The target is a bacterial Uma2 family endonuclease.

Target sequence: MKKWFVAGDLLWYPVEGNNKQIKTPDAMVVFGRTKYHRSSYKQWLEDDIAPQVVFEIRSPCNKDSEMEEKFQFYQNYQVEEYYLYDPDKGHLKGWIRGGNHLLSIVPMDGWISPRLGIRFERSGKELMLYHPDGKRFTSHEEETTRANVAEQQAEVAEAEITLLKALLAKKDS

Starting minibinder sequence: MLSEEEAKRKKRRLVRQVLYYGIKAGNAEGGGTTPEEILEELEEAMEEYDAYQNDPEYQELERRIR

All structures and effects described here come from computation, and none has been measured in an experiment.

Trial 1 models E6D in the binder, and the change appears to impair predicted binding severely. E6 sits in helix 1 with no steady contact to the target, yet with aspartate there the binder can no longer be placed with confidence. The charge is the same and the side chain only one methylene shorter, so the contacts do not explain the loss.

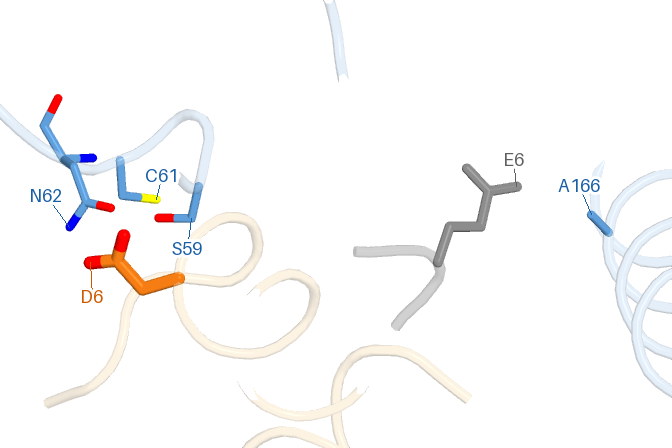
E6D is shown with the old side chain in gray, the new one in orange, and target residues S59, C61, N62 and A166 in blue. The close-ups each come from a single predicted structure, whose polar contacts are dashed; the text follows the consensus of the predictions, so the two can differ.

In trial 2, the predicted affinity of Y20I is far lower than that of the starting design, which is still the best design so far. The binder's Y20, in helix 1, only grazes target E143, and the isoleucine variant has no reliable docked position. So light a contact hardly accounts for this, although a β-branched residue may suit the helix less well.

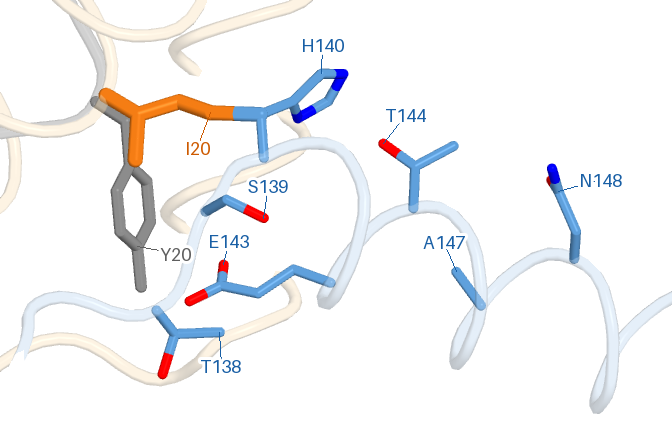
Y20I is shown with target residues including H140, E143, T144 and A147.

With K11H, in trial 3, binding is expected to be much weaker than in the starting design. K11 of binder helix 1 lies against target D26 and I57 and forms a salt bridge with the aspartate. Histidine is shorter and mostly uncharged, so it probably cannot maintain that pairing, and no convincing complex emerges.

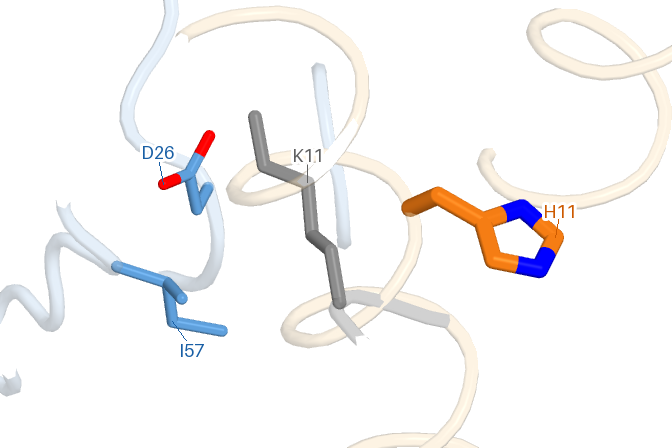
K11H is shown beside target D26 and I57.

Trial 4 tests L19S, which appears to weaken modeled binding greatly. The binder's L19 extends from helix 1 onto V6 and A7, a nonpolar stretch of target strand. With serine the binding mode becomes uncertain, plausibly because a small polar side chain cannot cover that surface.

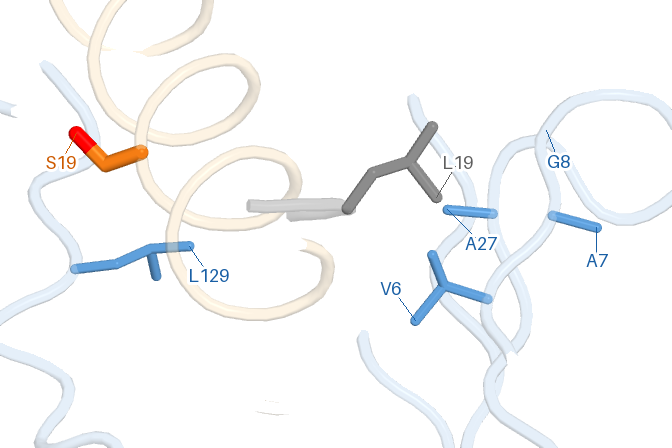
L19S is shown with target V6, A7, G8, A27 and L129.

The computed affinity of N27Y, in trial 5, falls far below that of the best design so far. N27, late in binder helix 1, rests against target W4. One might expect a tyrosine to stack on the tryptophan, but the variant has no well-defined placement. The larger ring may simply not fit there.

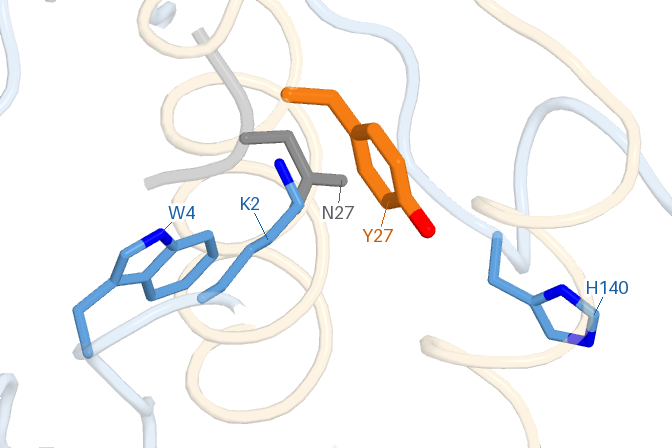
N27Y is shown with target K2, W4 and H140.

In trial 6, V15R is predicted to hold the target much more weakly than the starting design does. V15, in binder helix 1, lightly brushes target G8, D26 and I57. Arginine could in principle pair with D26, but the variant fails to dock convincingly. I suspect that the space is too confined for a long, charged side chain.

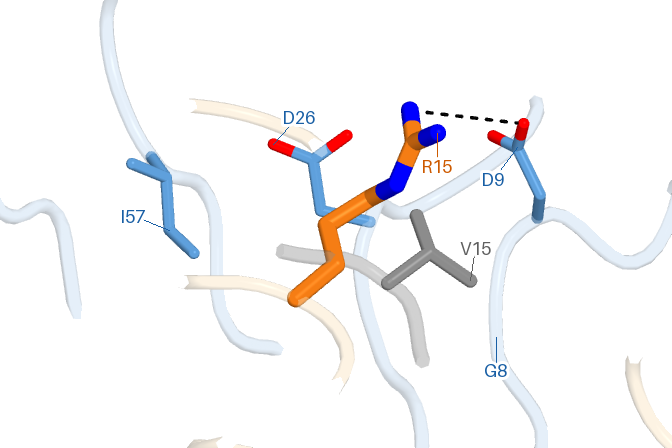
V15R is shown among target G8, D9, D26 and I57.

Trial 7 models R66K, and predicted binding suffers badly. The binder's C-terminal R66 forms salt bridges with target D9 and D26, while lying close to the like charge of target K70. Lysine keeps the charge, yet the complex becomes uncertain. The reach and broad guanidinium group of arginine may be what lets it engage both carboxylates.

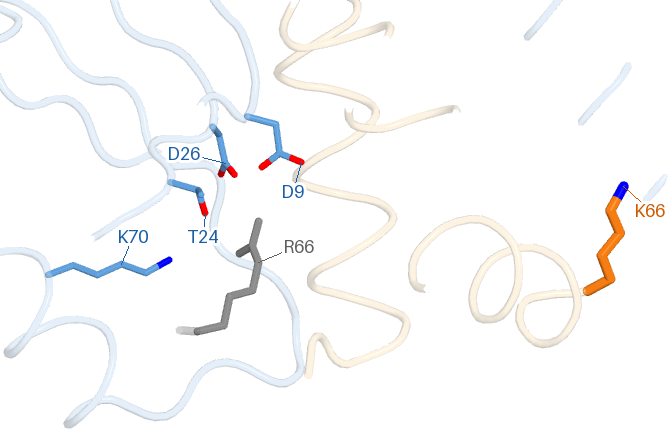
R66K is shown with target D9, T24, D26 and K70.

For E48K, in trial 8, modeled affinity is far lower than for the starting design. E48 in binder helix 2 makes a salt bridge with target K35, and the lysine variant has no dependable position on the target. Reversing the charge presumably turns an attraction into a repulsion.

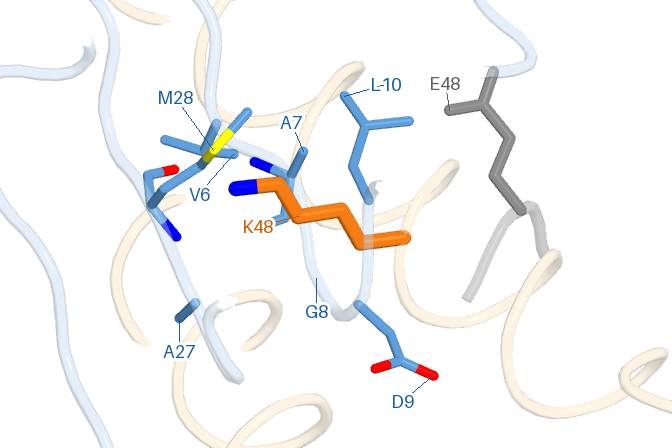
E48K is shown with target residues V6 through L10, A27 and M28.

With Y49W, in trial 9, the computed association is much weaker than in the best design so far. The binder's Y49 lies in helix 2 with its ring against target G8 and D9. Packing over a glycine brings a ring close to the backbone, which may leave little room for the larger indole. The variant cannot be placed reliably.

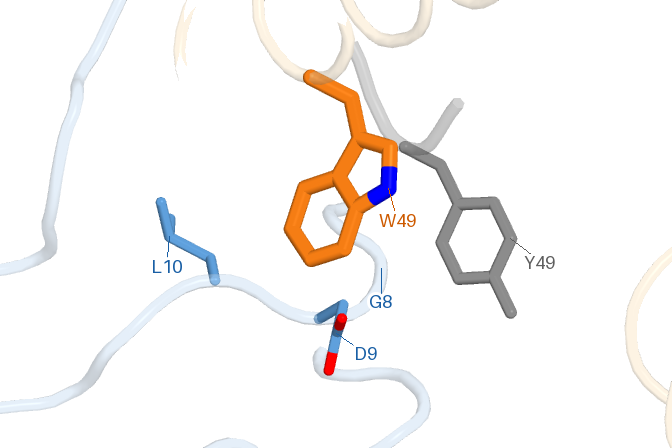
Y49W is shown beside target G8, D9 and L10.

Trial 10 introduces T34I, which appears to damage predicted binding severely. T34 is in a binder loop and makes no lasting contact with the target, so the interface does not explain why docking becomes uncertain. The threonine hydroxyl could help to start helix 2, but that is conjecture.

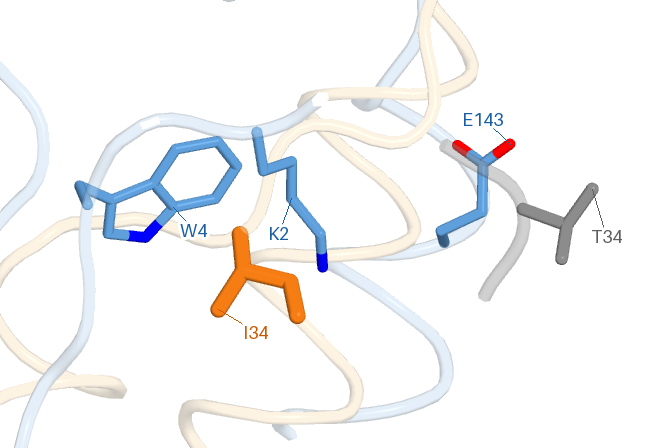
T34I is shown with target K2, W4 and E143.

In trial 11, the expected affinity of I23N is far below that of the starting design. I23, in binder helix 1, makes a hydrophobic contact with target V6. Asparagine offers a polar amide to that nonpolar side chain, a likely reason why no clear binding mode remains.

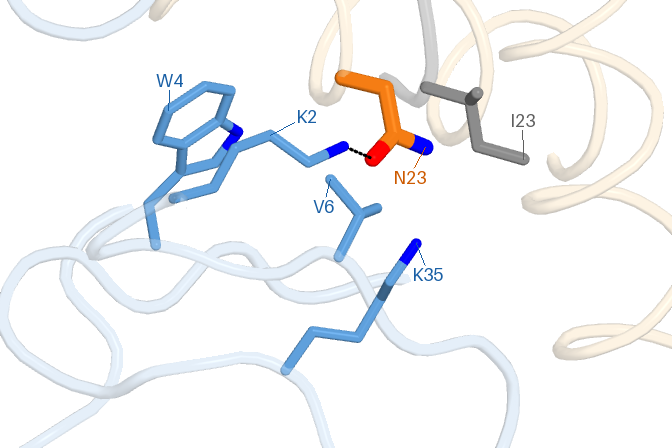
I23N is shown with target K2, W4, V6 and K35.

In the L19R variant of trial 12, modeled binding is much weaker than in the best design so far. The leucine that covers target V6 and A7 gives way to a long, charged residue, and the complex is again poorly defined. Since serine and arginine differ so much in size and both fare badly, the position seems to need nonpolar character.

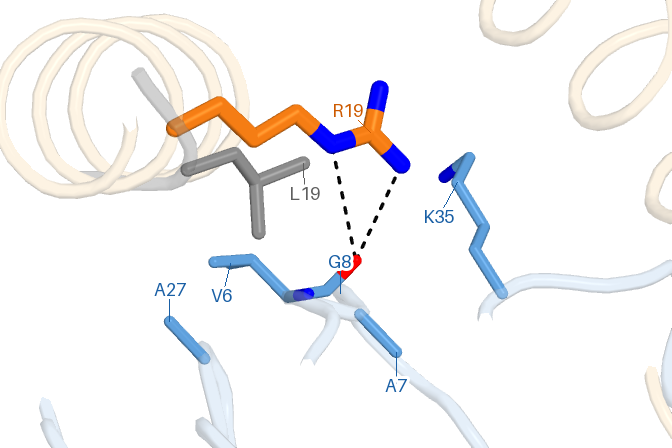
L19R is shown with target V6, A7, G8, A27 and K35.

Trial 13 models Y20D, and it appears to impair predicted binding heavily. Aspartate puts a negative charge where the binder's tyrosine skims target E143, and the variant finds no trustworthy placement. Repulsion could contribute, but neutral isoleucine also does badly, so loss of the large aromatic side chain is the likelier common cause. The starting design remains the best design so far.

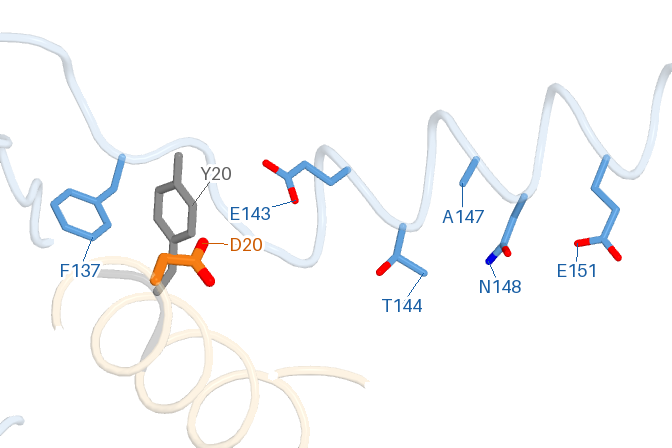
Y20D is shown with target residues including F137, E143, T144 and E151.

In trial 14, the predicted affinity of E62R is higher than that of the starting design. E62, in binder helix 3, holds its negative charge close to target D9. Arginine instead forms a salt bridge with D9, hydrogen bonds to target T24 and lies against both. Elsewhere, binder Y58 gains a hydrogen bond to the backbone of target L11, while binder R66 loses its salt bridge to target D26. Replacing a repulsion with an attraction probably outweighs that loss, and E62R is carried forward.

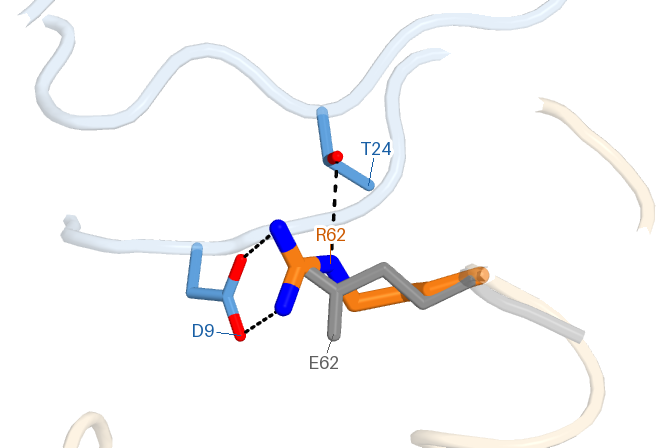
E62R is shown beside target D9 and T24.

With E48Q added in trial 15, binding is computed to be about as strong as with E62R alone. Binder position 48 trades its salt bridge with target K35 for a hydrogen bond to the backbone of target R38. Binder E44 takes over the pairing with K35, and binder Y20 loses a contact with target H140. This compensation may be why a neutral residue is tolerated where lysine is not, though the two are tested in different backgrounds. E48Q is not kept.

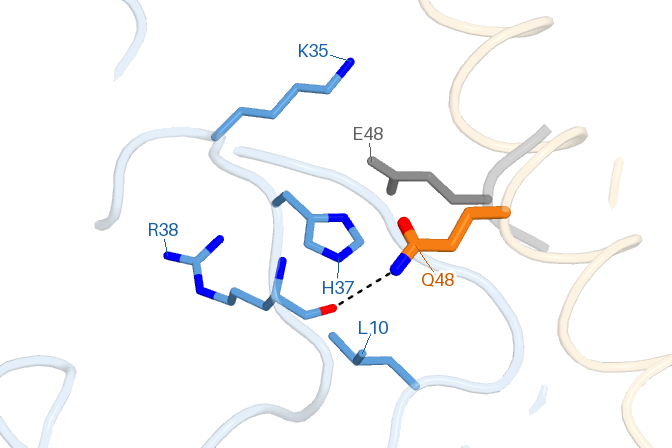
E48Q is shown with target L10, K35, H37 and R38.

Trial 16 tests K24V, which appears to leave predicted binding essentially unaffected. K24 in binder helix 1 leans on target F137, whereas the shorter valine only just reaches target H131. Binder Y20 again comes away from target H140. Neither lost contact seems to contribute much, and the E62R design stays the best design so far.

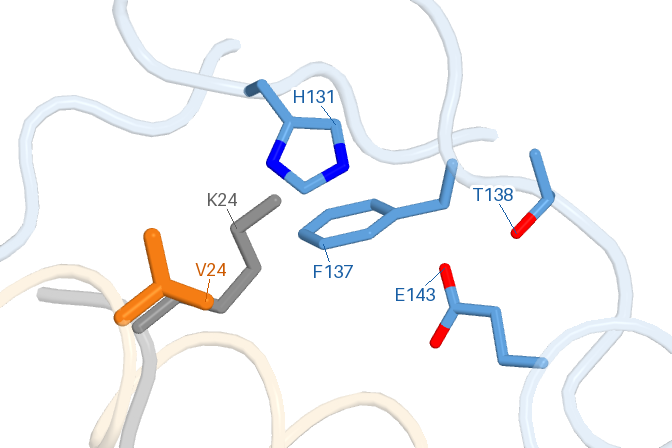
K24V is shown with target H131, F137, T138 and E143.

The modeled affinity of Y52K, in trial 17, is higher than that of the best design so far. Y52, in binder helix 2, sits against target D9 and L10 and hydrogen bonds to the backbone of target R38. Lysine stays against D9 and hydrogen bonds to the backbone of target G8, and its charge plausibly suits the neighboring aspartate.

The binder also shifts on the target. Its L2 now meets target P87 and D88, making a backbone hydrogen bond to the latter, while its L14, Y20 and K24 lose contact with target P87, H140 and F137, respectively. The gain may therefore owe as much to this repositioning as to the lysine's own contacts. Y52K is carried forward with E62R.

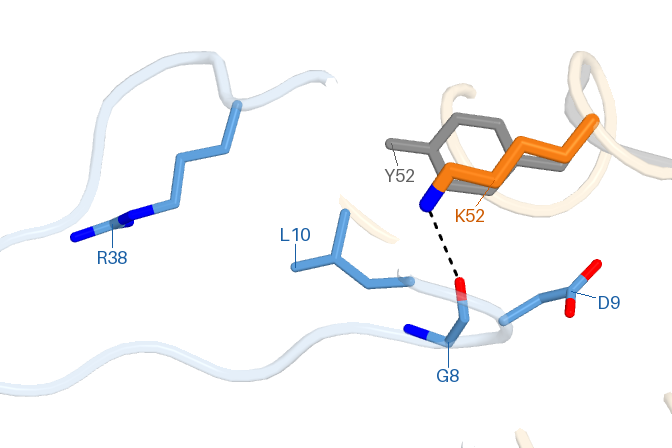
Y52K is shown with target G8, D9, L10 and R38.

In trial 18, Y20T is expected to bind more weakly than the Y52K/E62R design. The binder's Y20 now makes glancing contact with target E160, whereas threonine settles against target F137 as the binder moves again. That new contact does not explain a loss. Together with the isoleucine and aspartate results, it suggests that tyrosine matters more here than its light contacts imply, and Y20 stays.

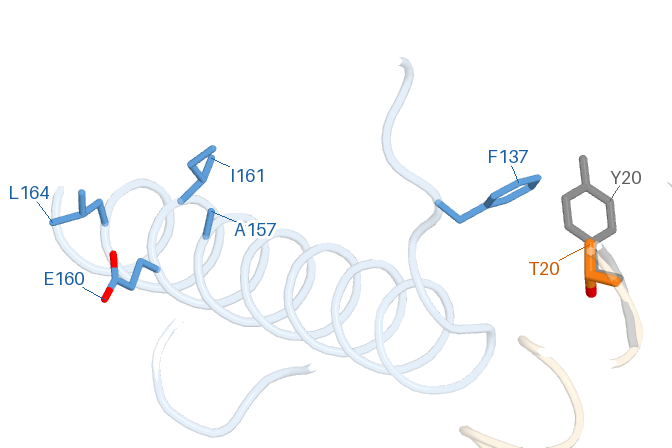
Y20T is shown with target F137, A157, E160, I161 and L164.

Trial 19 models A7F, and the change appears to enhance predicted binding over Y52K/E62R. A7 in binder helix 1 has no persistent contact with the target, while phenylalanine reaches target I57, R58, S59, P60 and P87. The ring probably fills space that alanine leaves empty, with the isoleucine and prolines providing a suitable nonpolar surface. A7F is kept.

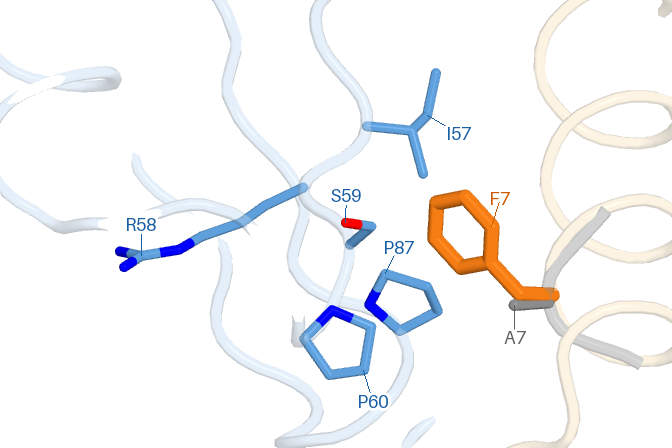
A7F is shown among target I57, R58, S59, P60 and P87.

The best design overall is A7F/Y52K/E62R. It is predicted to bind far better than the starting design, and its interface is modeled with confidence.

Final sequence: MLSEEEFKRKKRRLVRQVLYYGIKAGNAEGGGTTPEEILEELEEAMEEYDAKQNDPEYQELRRRIR

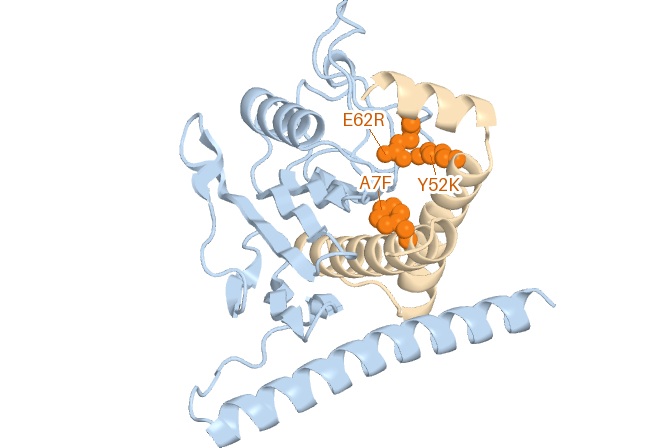
The whole final complex is shown with the target in pale blue, the binder in pale orange, and the side chains that differ from the start as orange spheres.

Against this target, the predictions favor a binder whose first helix presents a largely nonpolar face. An aromatic ring at binder position 7 fits beside target I57, P60 and P87, and hydrophobic side chains at 19 and 23 cover the target strand carrying W4, V6 and A7. Binder L14, V18 and Y21 extend this surface, although no trial tests them. Compact residues are preferred to the bulky alternatives tried at 15 and 27. Tyrosine is favored at 20, where in the final model it hydrogen bonds to target E160 and rests on target I161.

Around the target's acidic D9 and D26, the predictions favor positive charge with the appropriate reach: lysine at binder positions 11 and 52, and arginine at 62 and 66. Tyrosine at binder position 49 suits the surface of target G8 and D9 better than tryptophan does, and position 48, near target K35, accepts glutamate or glutamine.

The predictions argue against an acid at binder position 62, a lysine at 48, polar replacements at 19 and 23, and an arginine at 15, despite the target aspartate nearby. They also call for care away from the interface, since E6D and T34I are very costly in the starting design even though neither original residue makes steady contact with the target.